# Fitting an antibody to a helical patch of GlcE

How does an antibody grip a surface made largely of small, nonpolar side chains? Alanines and valines offer little to hold, while the few acidic residues among them need polar partners if they are shielded from water. That is the problem posed by this mostly helical site on glycolate oxidase subunit GlcE from Alphaproteobacteria. Every structure and binding effect described here is a model's prediction, and none is an experimental finding.

The target sequence, possibly a single domain of the protein: MKHAGPAALDALAPLLEAIRARPGLTERKPGVFYRKHQAWLHFHEDPAGLFADLKVEGDWKRFDVTDAAGGVALVACLDAEIGA

The starting antibody Fv: VH: QVQLVESGGGLVKPGGSLRLSCAASGFTFSDSWMTWIRQAPGQGLEWVSYISVGSTAIYYADSVKGRFTISRDNAKNSLFLQMNSLRVEDTAVYYCARNGGGSPFPVWGQGTTVTVSS VL: DIQMTQSPSSLSASVGDRVTITCRASQSILDFLNWYQQKPGKAPKLLIYAASKLQSGVPSRFSGSGSGTDFTLTISSLQPEDFATYYCQQGVFQPPYTFGQGTRLEIK

In silico complex, binder last:
Amino acid sequence: MKHAGPAALDALAPLLEAIRARPGLTERKPGVFYRKHQAWLHFHEDPAGLFADLKVEGDWKRFDVTDAAGGVALVACLDAEIGA
Amino acid sequence: QVQLVESGGGLVKPGGSLRLSCAASGFTFSDSWMTWIRQAPGQGLEWVSYISVGSTAIYYADSVKGRFTISRDNAKNSLFLQMNSLRVEDTAVYYCARNGGGSPFPVWGQGTTVTVSS
Amino acid sequence: DIQMTQSPSSLSASVGDRVTITCRASQSILDFLNWYQQKPGKAPKLLIYAASKLQSGVPSRFSGSGSGTDFTLTISSLQPEDFATYYCQQGVFQPPYTFGQGTRLEIK
């Protein structure tokens, strides 16, 4: 599993736009987000699909974001973390 | 001013082909995700196809998969829909639309009419 | 696929009435719900995005509410130009994007 390349980021673009609209994030490079000066959210590609890793309570949590349901799960979790 | 203009519609027999075009102006087309949406006479709206900025993510409605091909030419600010093996149920007004963040469609063309009839 | 169900299919109302149209998603779409107005012979026009945000140039008598699966479009005081068909649409990231079947609003 490797960091998402340009083609994977192109496929994830609708999800990335929704994430970019959230407050308090810095996208240091495409698909790599920092919050409070720490690495917080980034994306990977794999033959099995597209994945997001989100920092939750000090640990990385992985979401399968290949489809819309996974994107909803990620954004719901992300919004809960921002609100906390 | 932001504008999308469709063309290439017409009357065609079942099994025939048409190629729709959409000319964009007033915004950076090469940064925009683009969508085709259709509306049969007296019916609701149906999403048809989507193409990402880099043309690496392309999706089709099941009803058109294998028959329609979406493409874009960013240098010419143009979106295309090649429609093959047309059926009577493909009769509709076809709109091109620009996607917004979270996939609203803030910009639509006025549509081009495709009629598939014997 | 996420199904979108609008209610009612049609309604008649008078100028000045308060009108409410509802939309239900078959699964949670958070706030990624959009509303459109379409007049005969014209392309749809975006009214509301992100469930409740008013698109630029849209009169303030239009408002949207809801999240998750249940959403409402409200017109607070109906005007003659508001007689049209209204559609909800889910925009949850990757396609397919799906529209409600529409609500035709007619003059009484």
């Amino acid at each position: 599993m490797k960091h998402a390349g340009p083609a994977a980021l192109d496929a994830l673009a609708p999800l990335l736009e929704a994430i970019r609209a959230r407050p308090g994030l810095t996208e240091r490079k495409p698909g790599v987000f920092y919050r409070k000066h720490q690495a917080w959210l980034h994306f990977h590609e794999d033959p099995a699909g597209l994945f997001a890793d989100l920092k939750v309570e000090g640990d990385w949590k992985r979401f399968d974001v290949t489809d819309a349901a996974g994107g909803v799960a990620l954004v719901a979790c992300l919004d809960a973390e921002i609100g906390a | 001013q932001v504008q999308l203009v469709e063309s290439g519609g017409g009357l065609v027999k079942p099994g025939g082909s048409l190629r729709l075009s959409c000319a964009a102006s007033g915004f950076t087309f090469s940064d925009s995700w683009m969508t085709w949406i259709r509306q049969a006479p007296g019916q609701g709206l149906e999403w048809v196809s989507y193409i990402s900025v880099g043309s690496t993510a392309i999706y089709y409605a099941d009803s058109v998969k294998g028959r329609f091909t979406i493409s874009r030419d960013n240098a010419k600010n143009s979106l295309f829909l090649q429609m093959n093996s047309l059926r009577v149920e493909d009769t509709a007004v076809y709109y091109c639309a620009r996607n917004g963040g979270g996939s609203p469609f803030p910009v639509w063309g006025q549509g081009t009419t495709v009629t598939v009839s014997s | 696929d996420i199904q979108m169900t609008q209610s009612p299919s049609s309604l008649s109302a008078s100028v000045g009435d308060r009108v409410t149209i509802t939309c239900r998603a078959s699964q949670s779409i958070l706030d990624f719900l959009n509303w459109y107005q379409q007049k005969p012979g014209k392309a749809p026009k975006l009214l509301i995005y992100a469930a409740s945000k008013l698109q630029s140039g849209v009169p303030s008598r239009f408002s949207g509410s809801g999240s998750g699966t249940d959403f409402t479009l409200t017109i607070s005081s109906l005007q003659p130009e508001d007689f049209a068909t209204y559609y909800c649409q889910q925009g949850v990231f990757q396609p397919p994007y799906t529209f409600g079947q529409g609500t035709r609003l007619e003059i009484k």

Antibody residues carry H: for the heavy chain or L: for the light chain, and target residues have no prefix. Numbering runs sequentially along each chain and follows no antibody scheme.

At the start, the heavy chain meets the target helix around D10, with H:W33 resting on A13 and E17. The light chain reaches both that helix and a second one carrying V72 and V75. Each variant is built from the best design so far and compared with it.

## Variant 1

The first edit is F to H at position L:93, in CDR-L3, and computed binding goes down sharply. L:F93 lies against P14, L15, A18, G71, V72 and V75, spanning both helices. With histidine, the model cannot place the antibody with confidence. A smaller, more polar ring is probably a poor match for this nonpolar patch.

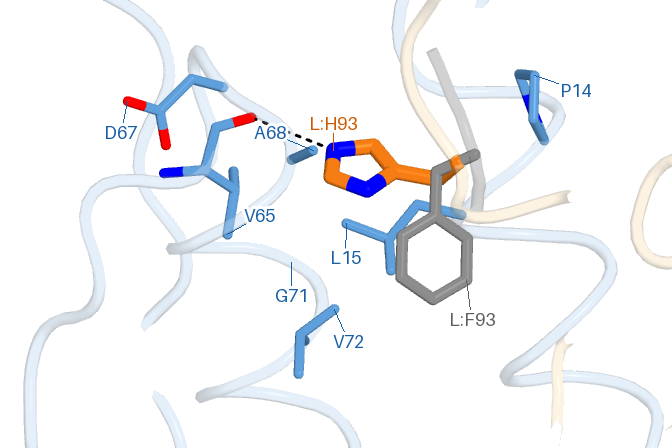
F to H at L:93 near target P14, L15, G71 and V72, with the old side chain gray, the new one orange and target residues blue. Throughout, dashed lines are the polar contacts of just the one model drawn; the discussion ignores those that don't recur across predictions.

## Variant 2

Three edits fall in CDR-H2: Y to F at position H:50, G to D at position H:54 and S to R at position H:55. The variant scores far below the starting design and has no reliable pose. Originally, H:Y50 grazes P14, H:S55 grazes D10, and the backbone of H:G54 hydrogen-bonds to D10. A new carboxylate beside D10 could be repelled, but this combination cannot single out a cause.

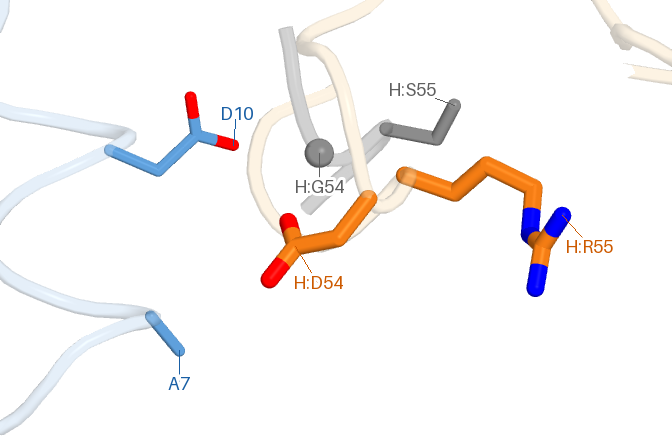
G to D at H:54 and S to R at H:55, with target A7 and D10.

## Variant 3

With F to K at position L:93, computed binding goes down steeply. The phenylalanine's grip on both helices gives way to an uncertain pose. Lysine is flexible and charged, and burying its amino group among L15, V72 and V75 would likely cost more than its carbon chain could repay.

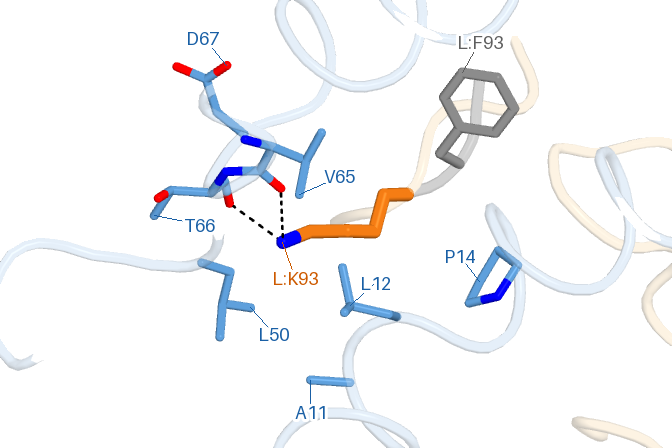
F to K at L:93, with target residues including A11, P14, V65 and D67.

## Variant 4

On its own, Y to F at position H:50 scores below the starting design. Either ring only brushes P14, so the contacts do not explain what the hydroxyl contributes. The drop is milder than in variant 2, suggesting that the edits at H:54 and H:55 add to the loss there.

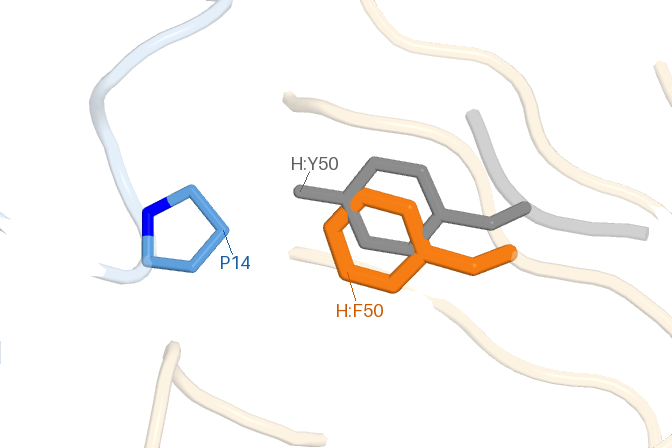
Y to F at H:50, with target P14.

## Variant 5

This variant combines Y to I at position H:50, G to S at position H:54 and G to V at position H:101, in CDR-H3. Computed binding goes up, and all three edits are carried forward.

H:S54 now hydrogen-bonds to D10 through its side chain, where glycine used its backbone. A hydroxyl is a natural donor to a carboxylate. H:I50 has no lasting target contact, and H:V101 skims E17 as the glycine did. Nearby, H:W33 trades E17 for A11, H:S52 stops packing on D10, and H:V53 loses its backbone bond to D10. The serine is a plausible contributor, but the gain belongs to the three edits together.

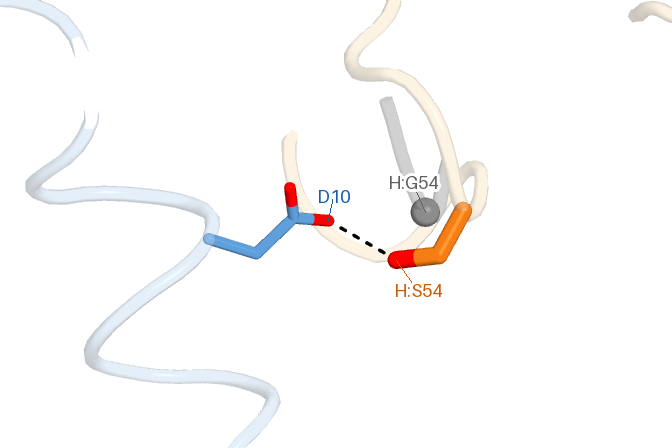
G to S at H:54, with target D10.

## Variant 6

The edits are I to Y at position H:50, P to G at position H:106 in CDR-H3, and Q to L at position L:94 in CDR-L3. Together they score below the best design so far.

L:Q94 rests on D67 and A68, whereas leucine keeps only D67. The tyrosine again grazes P14, and neither residue at H:106 holds the target. H:W33 shifts back from A11 to E17, while H:V53 and H:T56 recover hydrogen bonds to D10 and the A7 backbone, respectively. Added hydrogen bonds evidently do not guarantee better predicted binding.

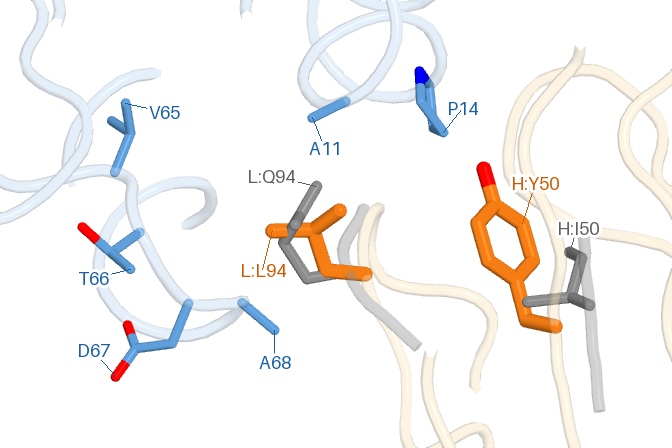
Q to L at L:94 and I to Y at H:50, with target residues including A11, P14, D67 and A68.

## Variant 7

Next come A to L at position H:57 in CDR-H2, G to P at position H:100 in CDR-H3, and Y to G at position L:97 in CDR-L3. Computed binding goes down by a wide margin.

Leucine sits on A11 just as alanine does. H:100 stays clear of the target, and L:97 loses its faint touch on P14. L:F32 gains V75, but H:T56 lifts off A7. Proline restricts a backbone and glycine loosens it, so altered loop shapes may matter, though no edit is tested separately.

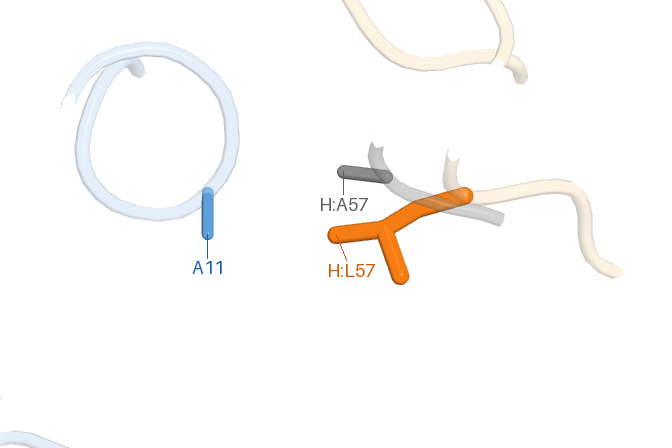
A to L at H:57, with target A11.

## Variant 8

Combining I to Y at position H:50, V to F at position H:53 in CDR-H2, and Y to W at position L:97 scores far below the best design so far.

H:F53 packs on D10 and bonds to it through the backbone, where valine only grazes it. H:Y50 brushes P14, while L:W97 loses touch with it. H:W33 again swaps A11 for E17, and L:L30 and L:F32 pick up A76 and V75. These gains do not explain the loss, although an aromatic ring against D10 could hinder the hydration of its charge.

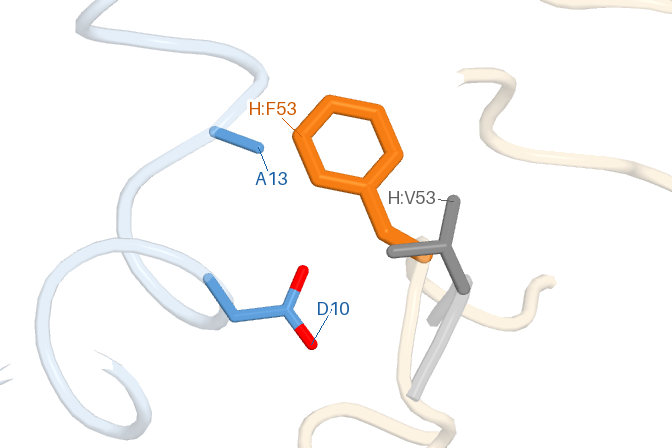
V to F at H:53, with target D10 and A13.

## Variant 9

Here V to F at position H:53 and Y to W at position L:97 are joined by P to G at position H:106. Computed binding goes down heavily. H:F53 again presses on D10, while L:W97 and H:G106 make no sustained target contact. Since H:I50 is retained, tyrosine at that position cannot account for this loss. Suspicion falls on the two enlarged side chains shared with variant 8, without distinguishing between them.

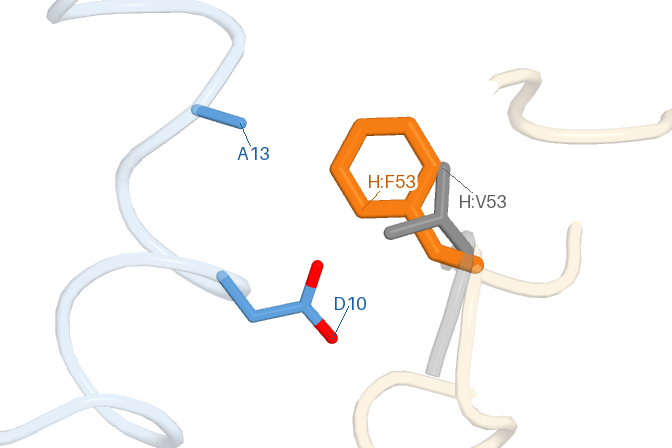
V to F at H:53, shown beside target D10 and A13.

## Variant 10

A single edit, G to L at position L:91 in CDR-L3, scores above the best design so far and is carried forward.

Neither residue makes a steady contact with the target. The changes appear elsewhere: H:V101 now packs on P14, and L:Q94 gains a hydrogen bond to the backbone of A11. Leucine may fill space within the antibody or restrain the loop, helping nearby residues meet the target.

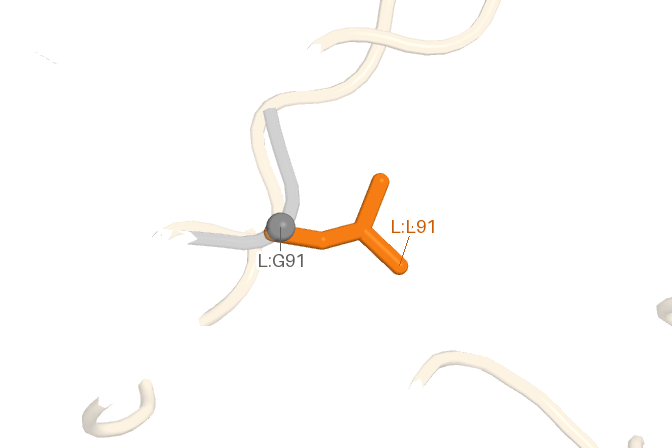
G to L at L:91, with no target residue close enough to be drawn.

## Variant 11

When Q to L at position L:94 is made alone, computed binding goes down markedly. Both side chains pack on D67, but leucine has no amide with which to hydrogen-bond to the A11 backbone. That lost bond is the likeliest explanation, and a polar side chain is probably also a better neighbour for D67.

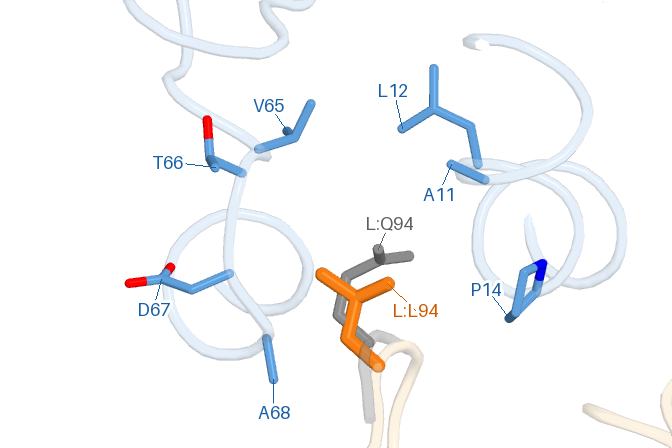
Q to L at L:94, with target residues including A11, D67 and A68.

## Variant 12

The edits of variant 8 return, now alongside L:L91: I to Y at position H:50, V to F at position H:53 and Y to W at position L:97. The result scores below the best design so far.

This time H:Y50 and L:W97 both pack on P14, and H:F53 rests on A13 with a backbone bond to D10. H:S52 and H:T56 add contacts with D10. However, H:W33 leaves A11 and A13 and hydrogen-bonds to E17, while L:Q94 loses its bond to A11. The larger rings may win their contacts by displacing more useful ones.

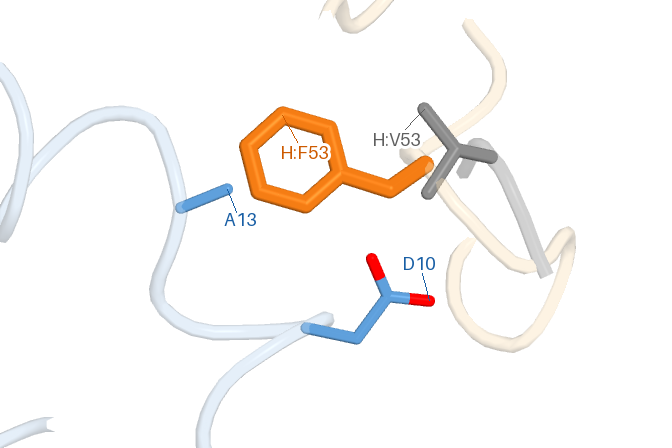
V to F at H:53 in the design carrying L:L91, with target D10 and A13.

## Variant 13

With only I to Y at position H:50, computed binding goes down. Tyrosine grazes P14, which isoleucine does not steadily reach, and L:F32 gains A18, so the contacts leave the decline unexplained. The comparison does isolate a preference for isoleucine in this design, perhaps reflecting packing within the antibody.

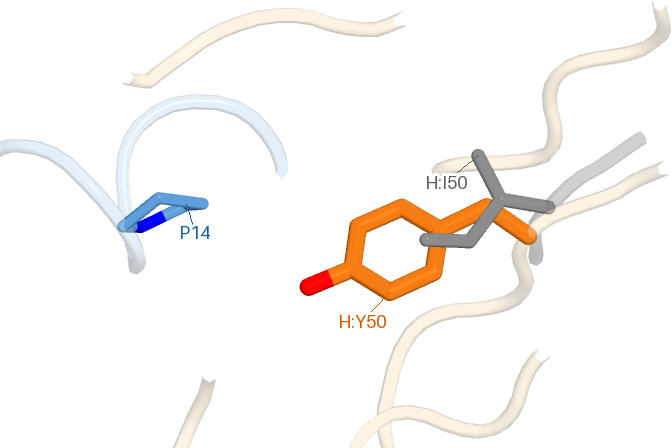
I to Y at H:50, with target P14.

## Variant 14

The edit L to S at position L:30, in CDR-L1, scores far below the best design so far. Leucine covers V72 and V75, while serine keeps no steady contact. Its short, polar side chain presumably leaves those nonpolar valines without a partner.

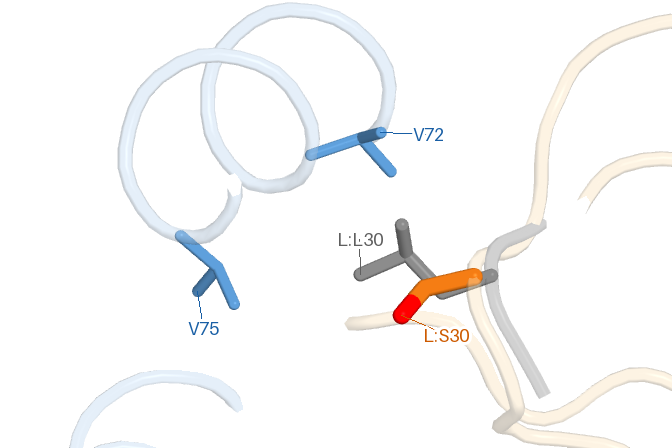
L to S at L:30, with target V72 and V75.

## Variant 15

This variant makes S to A at position H:52 in CDR-H2, V to I at position H:101 and F to Y at position L:93. Computed binding goes down sharply, and no dependable pose emerges.

Each edit looks conservative, yet each alters an interface residue. Alanine removes the hydroxyl that bonds to D10, isoleucine adds bulk where valine meets A13 and P14, and tyrosine brings a hydroxyl to the nonpolar patch between the helices. Any of these could contribute.

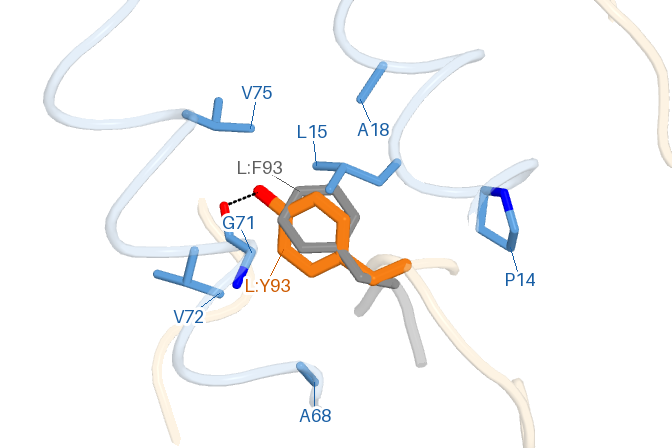
F to Y at L:93, with target residues including L15, A18, V72 and V75.

## Variant 16

With F to L at position L:93, the variant scores far below the best design so far. Leucine keeps L15, G71 and V72 but loses A18 and V75. New contacts from L:F32 to A18 and from H:T56 to the A7 backbone do not compensate. Taken with histidine and lysine, this suggests that the patch needs both the nonpolar character and the broad reach of a phenyl ring.

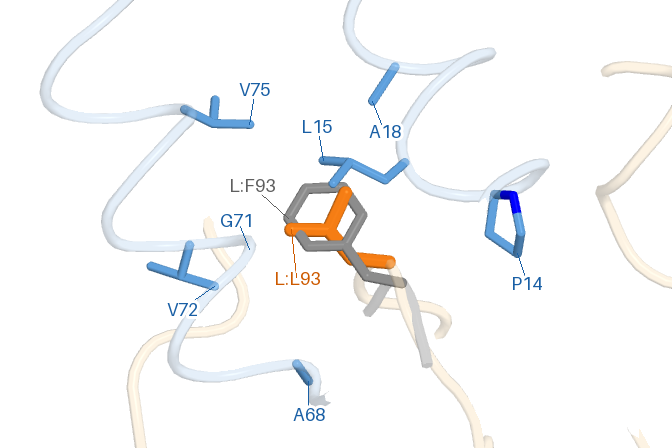
F to L at L:93, with target residues including L15, A18, G71, V72 and V75.

## The final design

The best design overall is variant 10, which carries Y to I at position H:50, G to S at position H:54, G to V at position H:101 and G to L at position L:91. Its computed binding is far above that of the start, and its interface is predicted with confidence.

The final sequence: VH: QVQLVESGGGLVKPGGSLRLSCAASGFTFSDSWMTWIRQAPGQGLEWVSIISVSSTAIYYADSVKGRFTISRDNAKNSLFLQMNSLRVEDTAVYYCARNGVGSPFPVWGQGTTVTVSS VL: DIQMTQSPSSLSASVGDRVTITCRASQSILDFLNWYQQKPGKAPKLLIYAASKLQSGVPSRFSGSGSGTDFTLTISSLQPEDFATYYCQQLVFQPPYTFGQGTRLEIK

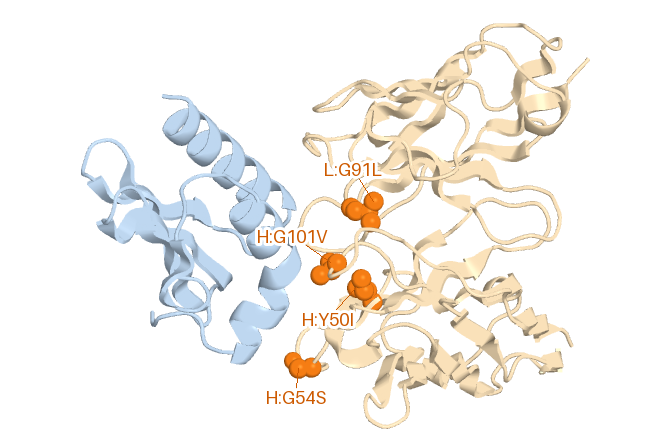
The final complex, with the target pale blue, the antibody pale orange and side chains that differ from the start as orange spheres.

## What this target wants

The predictions favor nonpolar coverage across the two helices. Phenylalanine at L:93 spans L15, A18, G71, V72 and V75, with leucine at L:30 also covering the valines. They favor glutamine at L:94, whose amide reaches the A11 backbone. Away from direct contact, they prefer leucine to glycine at L:91 and isoleucine to tyrosine at H:50.

On the heavy chain, the favored model surrounds D10 with small hydroxyl side chains at H:S52, H:S54 and H:T56. H:W33, H:A57 and H:V101 pack along A11, A13 and P14, and the backbone of H:G102 bonds to E17. Single edits do not establish what each of these contributes.

The predictions argue against polar, charged or smaller replacements at L:93, a short polar residue at L:30, and leucine at L:94. They also disfavor, as combinations, the variants with charged residues at H:54 and H:55 or larger rings at H:53 and L:97.